# Reshaping a nanobody against the molybdopterin synthase sulfur carrier subunit

The target is the molybdopterin synthase sulfur carrier subunit.

Target sequence: MKLKIALFGIAKEIVGSSSLDLDTPDQQSVADLMRQLQTQYPALRELTSLAIAVNSDYATDDYQLQERDEIALIPPVSGG

Starting nanobody, numbered sequentially along the chain: EVQLVESGGGLVQPGGSLRLSCAASGRTLSSNHNAWYRQAPGKGRELVAGIGKRGGTLYADSVKGRFTISRDNAKNTLYLQMNSLRPEDTAVYYCAAVEDFKSYDSFYTDSGYDYWGQGTLVTVSS

Structure prediction before any mutation:
Amino acid sequence: MKLKIALFGIAKEIVGSSSLDLDTPDQQSVADLMRQLQTQYPALRELTSLAIAVNSDYATDDYQLQERDEIALIPPVSGG
Amino acid sequence: EVQLVESGGGLVQPGGSLRLSCAASGRTLSSNHNAWYRQAPGKGRELVAGIGKRGGTLYADSVKGRFTISRDNAKNTLYLQMNSLRPEDTAVYYCAAVEDFKSYDSFYTDSGYDYWGQGTLVTVSS
């Protein structure tokens, strides 16, 4: 499954792009995506309150992601 | 017209528990993003917990594992269950709501919320 992730703030700086394309398993939860991102970009582990938004909403950790989902990785803007 | 009214604040000893309530009128909480914010004396307002239209939740790191946000759609009421309270949790707690976030930056800032209650004071002290 291919996901496109929008990146903001310090997360954008850590990844080096405003958008990231990922190949993931066909069954990928929000929690699984966060672990994959933190594995590929270890500096993301240092951010407090890092969130994954799905379709402009707070996402449940067990939500199963779909290719059509609008996905964003959002750090706190005021710092942690 | 929209009103958010917080209740349940008070004086509690460290290690104690409180449950805050936010009763809403004039709008349905489940069609909104909802949050609890707090403001300690001399500090800015900070996010404590948020709950989305679809039930997704977000917690400040300082309260994870101790606080639980929930919403009772039948009663149109938002709750914050606060356990293992510490003196640093002392603050005025505010309920907030918004129909749609204007940007993703709004997830963590109080500027992303349009509707606010007047607050309920929580004091954690011996």

All structures and binding outcomes here come from computation, not from measurement.

## The surface around target Tyr58

What does F107I/Y113H do in the binder's CDR3 loop, where Phe107 lies against target Ala53, Ser56, Asp57, Tyr58 and Ile74, and both its backbone and binder Tyr113 hydrogen-bond to Tyr58?

The pair is predicted to weaken binding. No reliable pose emerges, so the new contacts are unknown and neither mutation can be blamed alone.

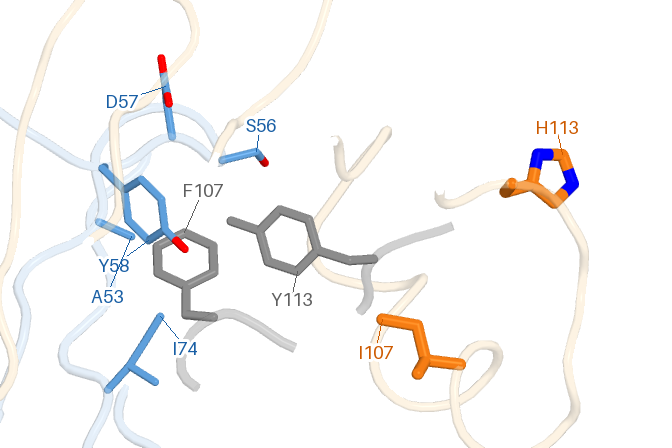
F107I/Y113H laid onto the earlier pose near target Tyr58 and Ile74, with old side chains gray, new ones orange and target residues blue. Throughout, dashed lines are the polar contacts of just the one model drawn; the discussion ignores those that don't recur across predictions.

How does Y113L fare by itself, replacing the tyrosine that hydrogen-bonds to target Tyr58?

This candidate scores below the starting design, which remains the running best. Its placement is uncertain, but a leucine side chain cannot form hydrogen bonds, which may explain the loss.

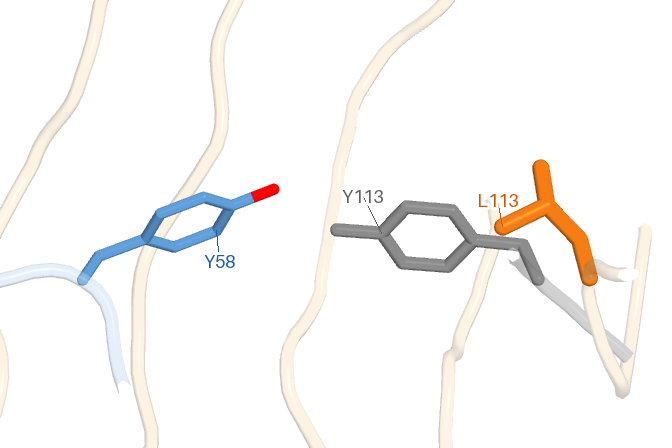
Y113L laid onto the earlier pose beside target Tyr58.

In CDR2, binder Gly50 grazes target Tyr58, while binder Leu58 rests on target Ala51 and Tyr58. What follows from G50A/L58A?

The candidate is predicted to bind more tightly and becomes the running best. Both alanines pack against target Tyr58. Binder Glu46, Leu47 and Tyr59 gain contacts with target Gly80, Val77 and Ser49, respectively, while some others disappear, including that of binder Phe101 with target Tyr58. Adding a methyl group at one site and trimming the other may seat the target's ring better, though neither mutation is tested alone.

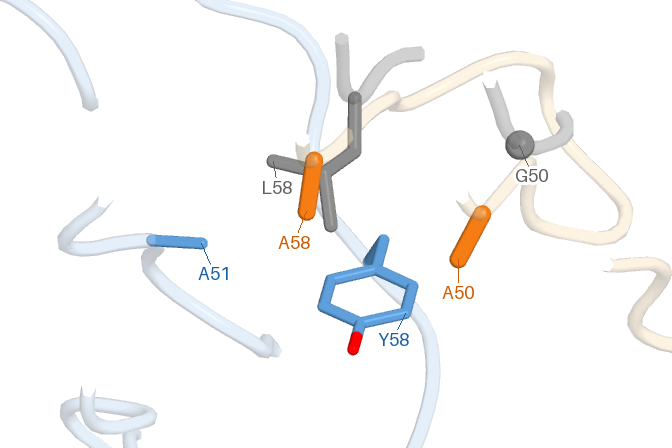
G50A/L58A with target Ala51 and Tyr58.

## The patches at target Phe8 and Asp57

Binder Ala50 now touches target Tyr58, and binder Tyr104 lies among target Phe8, Ala53, Ser56, Ala72 and Ile74, hydrogen-bonding to Glu70 and the Ser56 backbone. What is the effect of A50G/Y104L?

It is predicted to destabilize the complex greatly, and no dependable pose is found. Losing the methyl group along with the tyrosine's ring and hydroxyl probably undermines both sites.

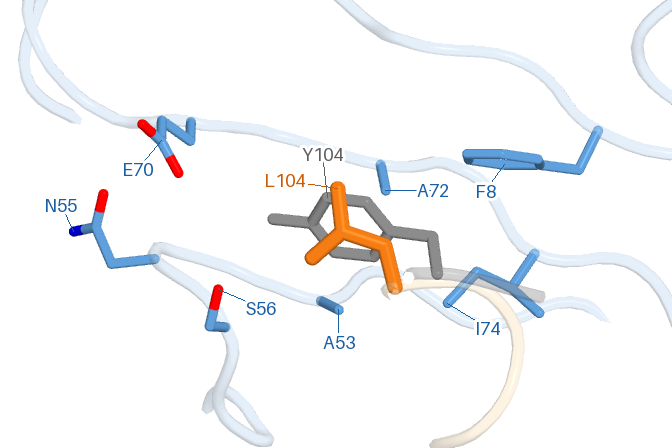
Y104L amid target Phe8, Ser56, Glu70 and Ile74.

What about K53Y/G56M, given that binder Lys53 makes a backbone hydrogen bond to target Asp57 and binder Gly56 only brushes target Tyr58, Ala59 and Thr60?

The candidate scores far below the running best. Its contacts cannot be assigned with confidence, though the larger side chains may crowd CDR2 where it approaches the target.

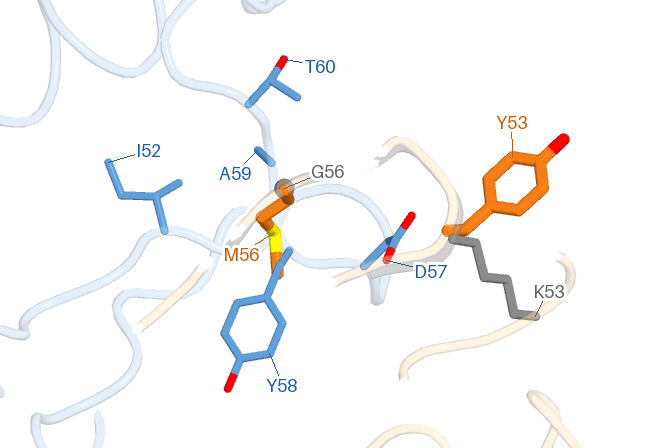
K53Y/G56M superimposed on the earlier pose near target Asp57, Tyr58, Ala59 and Thr60.

Binder Val98 has no lasting contact with the target, and binder Asp105 just reaches target Phe8. How does V98P/D105E compare with the running best?

It is predicted to strengthen binding, and both mutations are carried forward. Glu105 packs against target Phe8, while Pro98 makes no steady contact. Binder His33 shifts from target Asp57 to Tyr58, binder Leu47 and Lys53 gain packing, and binder Glu46 loses its hydrogen bond. Glutamate's extra methylene may reach the ring more easily, and proline may stiffen the base of CDR3, but their contributions cannot be separated.

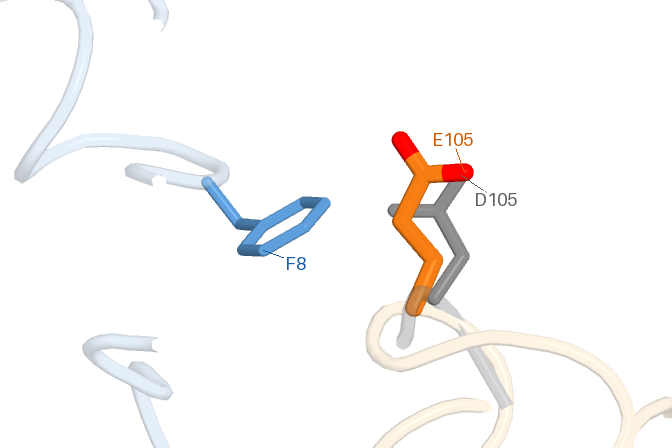
D105E beside target Phe8.

## The central face, from target Ala53 to Ile74

At this stage binder Phe107 contacts target Ala53, Ser56, Asp57 and Tyr58. What happens with F107L?

The mutation is predicted to be beneficial and joins the running best. Leu107 packs against target Tyr58 and Ile74 and makes a backbone hydrogen bond to Tyr58, although the binder's His33 loses target Tyr58 and its Leu47 loses target Pro76. Phenylalanine had that hydrogen bond and the Ile74 contact in the starting design, so the smaller leucine may simply fit the altered interface better.

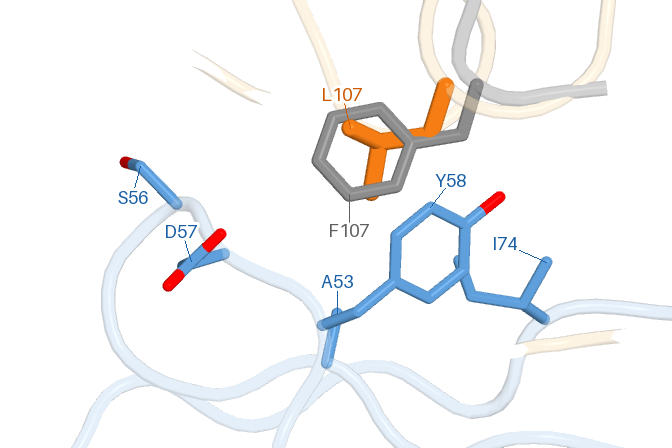
F107L with target Ala53, Ser56, Asp57, Tyr58 and Ile74.

Binder Arg54 holds target Asp57 through a salt bridge, packing and a backbone hydrogen bond, while binder Leu107 spans target Tyr58 and Ile74. Where does R54S/L107V land?

This candidate is predicted to bind much more weakly, with no trustworthy pose. Serine lacks the charge for a salt bridge and valine has less reach than leucine, so either or both could be responsible.

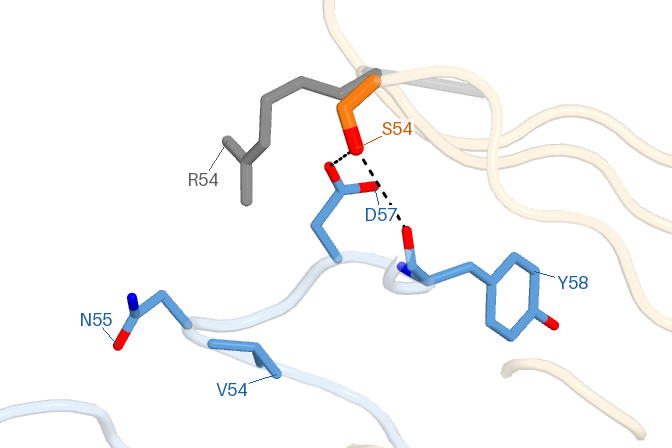
R54S near target Asn55, Asp57 and Tyr58.

What does Y104M alone do, when Tyr104 packs among target Phe8, Ala53, Ser56, Glu70, Ala72 and Ile74 and hydrogen-bonds to Glu70 and the Ser56 backbone?

It is predicted to be strongly deleterious. Met104 still touches target Phe8, Ser56, Glu70 and Ala72, but the hydrogen bonds and the Ala53 and Ile74 contacts are gone. Binder Leu107 also loses target Ile74. A flexible hydrophobic chain seems a poor substitute for a broad ring with a polar tip.

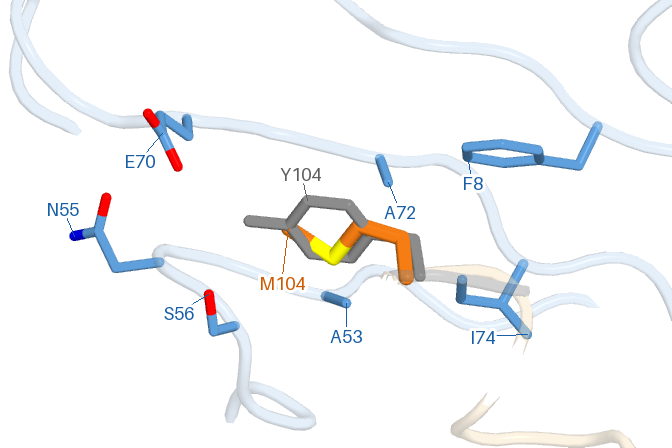
Y104M among target Phe8, Ser56, Glu70, Ala72 and Ile74.

Binder Gly52 lightly touches target Asp57 and Tyr58, and binder Glu105 leans on target Phe8. How does G52D/E105L turn out?

The pair is predicted to weaken binding sharply, and the binder cannot be placed reliably. An aspartate close to target Asp57 could bring both crowding and charge repulsion, but the loss of Glu105 may matter as well.

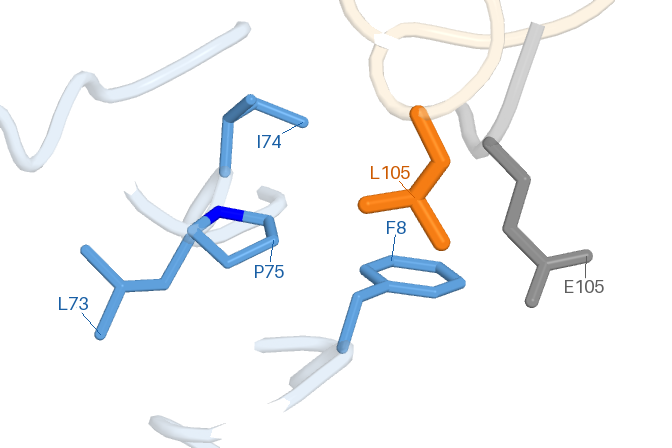
E105L laid onto the earlier pose near target Phe8, Ile74 and Pro75.

What if Y104G/L107Y is applied to Tyr104, set between target Phe8, Ser56 and Glu70, and Leu107, which contacts target Tyr58 and Ile74?

The result scores far below the running best and yields no convincing pose. A tyrosine at binder position 107 apparently cannot make up for the one removed from 104, and it may itself be too bulky.

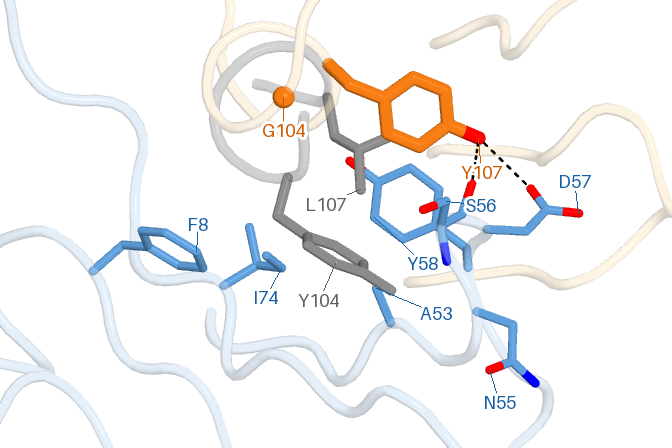
Y104G/L107Y with target Phe8, Ser56, Tyr58 and Ile74.

Binder Ala50 and Leu107 both pack against target Tyr58, and Leu107 also reaches target Ile74. What comes of restoring the original residues with A50G/L107F?

The candidate is predicted to bind more weakly. Gly50 hardly meets target Tyr58, and Phe107 rests on target Asp57 and Tyr58 without the Ile74 contact or the backbone hydrogen bond. This agrees with the earlier preference for leucine and hints that the alanine's methyl group is useful.

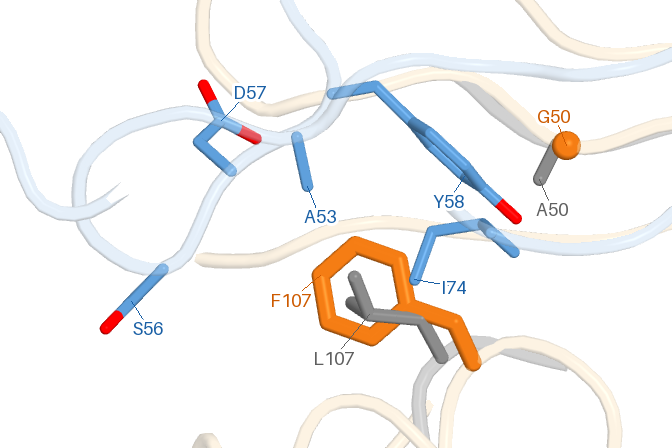
A50G/L107F near target Asp57, Tyr58 and Ile74.

How does the complex respond to E105D/L107Y, which shortens the glutamate lying on target Phe8 and enlarges the leucine lying on target Tyr58 and Ile74?

These mutations are predicted to destabilize it severely. There is no reliable pose to inspect, but aspartate only skimmed Phe8 earlier, and an aromatic ring at binder position 107 has already fared worse than leucine, so both may contribute.

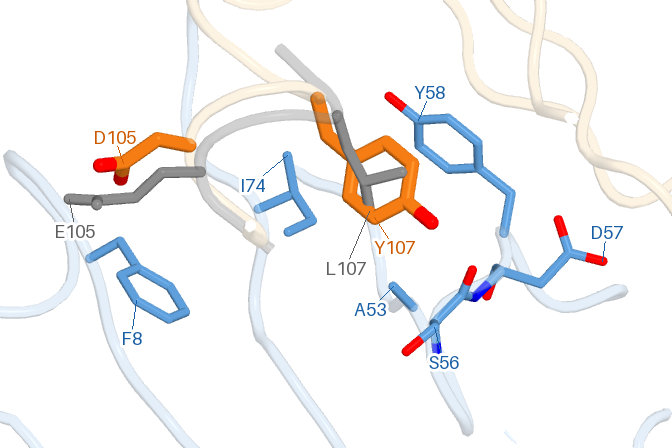
E105D/L107Y with target Phe8, Tyr58 and Ile74.

## The site between target Phe8 and Glu70

Binder Tyr104 spreads its ring across target Phe8, Ala53, Ala72 and Ile74 and hydrogen-bonds to Ser56 and Glu70. What is the outcome of Y104S, which keeps a hydroxyl group?

It is predicted to weaken binding greatly. Ser104 makes only glancing contact with target Ser56, Ala72 and Ile74, and the binder's framework contacts around target Thr48 and Ser49 rearrange. A hydroxyl probably helps here only when a ring fills the site and carries it to its partners.

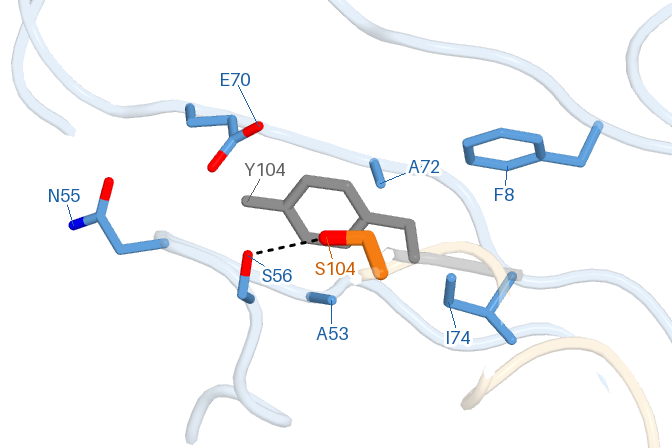
Y104S among target Phe8, Ser56, Glu70, Ala72 and Ile74.

What does E99R/Y104L do, reversing the charge of binder Glu99, which has no steady target contact, while replacing that same tyrosine?

The candidate scores far below the running best. Arg99 likewise makes no lasting contact. Leu104 keeps only target Phe8 and Ala72, and binder Tyr108 loses its contact with Phe8. The other substitutions at 104 point to the missing tyrosine, although an effect of the charge reversal cannot be excluded.

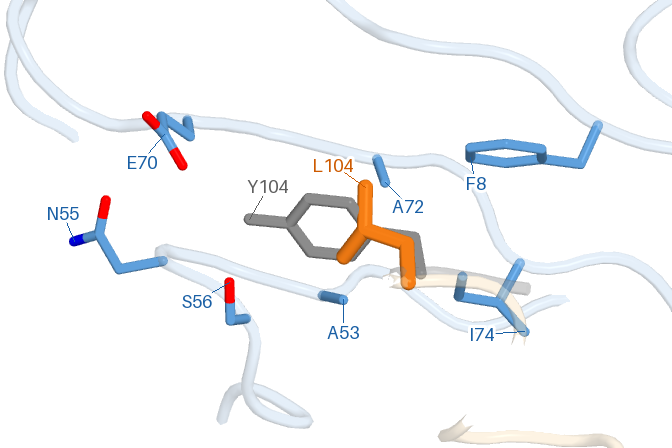
Y104L near target Phe8, Glu70, Ala72 and Ile74.

Binder Glu105 packs against the ring of target Phe8. What happens when E105Y puts an aromatic residue there?

The mutation is predicted to be highly deleterious. Tyr105 scarcely contacts Phe8, so neighboring rings do not necessarily stack. Glutamate's slim, flexible chain may fit better, though this contact alone does not explain so large a drop.

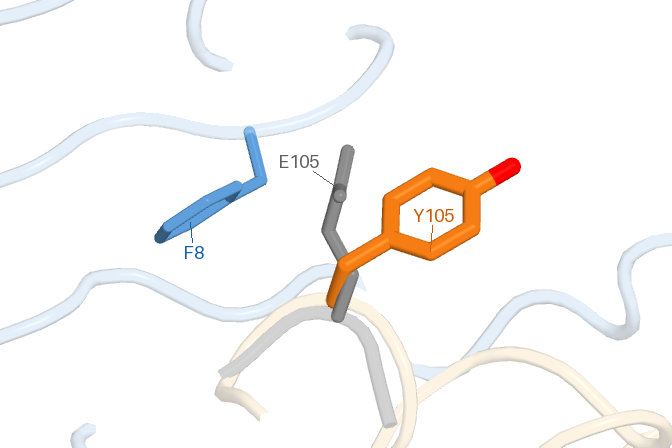
E105Y beside target Phe8.

## The whole interface

The best design overall carries G50A/L58A/V98P/D105E/F107L. It is predicted to bind far more tightly than the starting nanobody, and its interface is modelled with moderate confidence.

Final sequence: EVQLVESGGGLVQPGGSLRLSCAASGRTLSSNHNAWYRQAPGKGRELVAAIGKRGGTAYADSVKGRFTISRDNAKNTLYLQMNSLRPEDTAVYYCAAPEDFKSYESLYTDSGYDYWGQGTLVTVSS

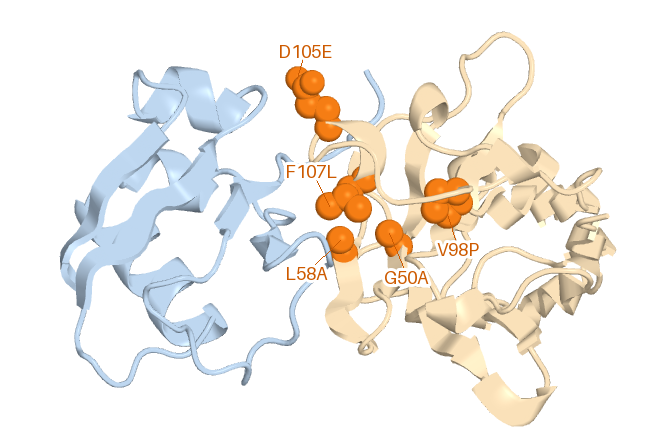
The final complex, with the target pale blue, the binder pale orange and side chains that differ from the start as orange spheres.

The predictions favor a binder anchored by Tyr104, whose ring covers target Phe8, Ala53, Ala72 and Ile74 while it hydrogen-bonds to Glu70 and Ser56. Nearby, they favor leucine at binder position 107, spanning target Tyr58 and Ile74, and glutamate at 105, against target Phe8, together with the Pro98 that accompanies it. Target Tyr58 is suited by alanines at binder positions 50 and 58, introduced as a pair.

The favored design also keeps binder Tyr113 and the positive charge of Arg54 opposite target Asp57. Binder Tyr108 and Leu47 add packing near target Val77, and binder Tyr59, Asp61 and Lys64 add hydrogen bonds around target Thr48 and Ser49, although these supporting positions are never varied.

The predictions argue against replacing binder Tyr104 and against aromatic rings at 105 or 107. On the less certain evidence of paired mutations, they also disfavor β-branched residues at 107 and added bulk or negative charge at the CDR2 glycines 52 and 56.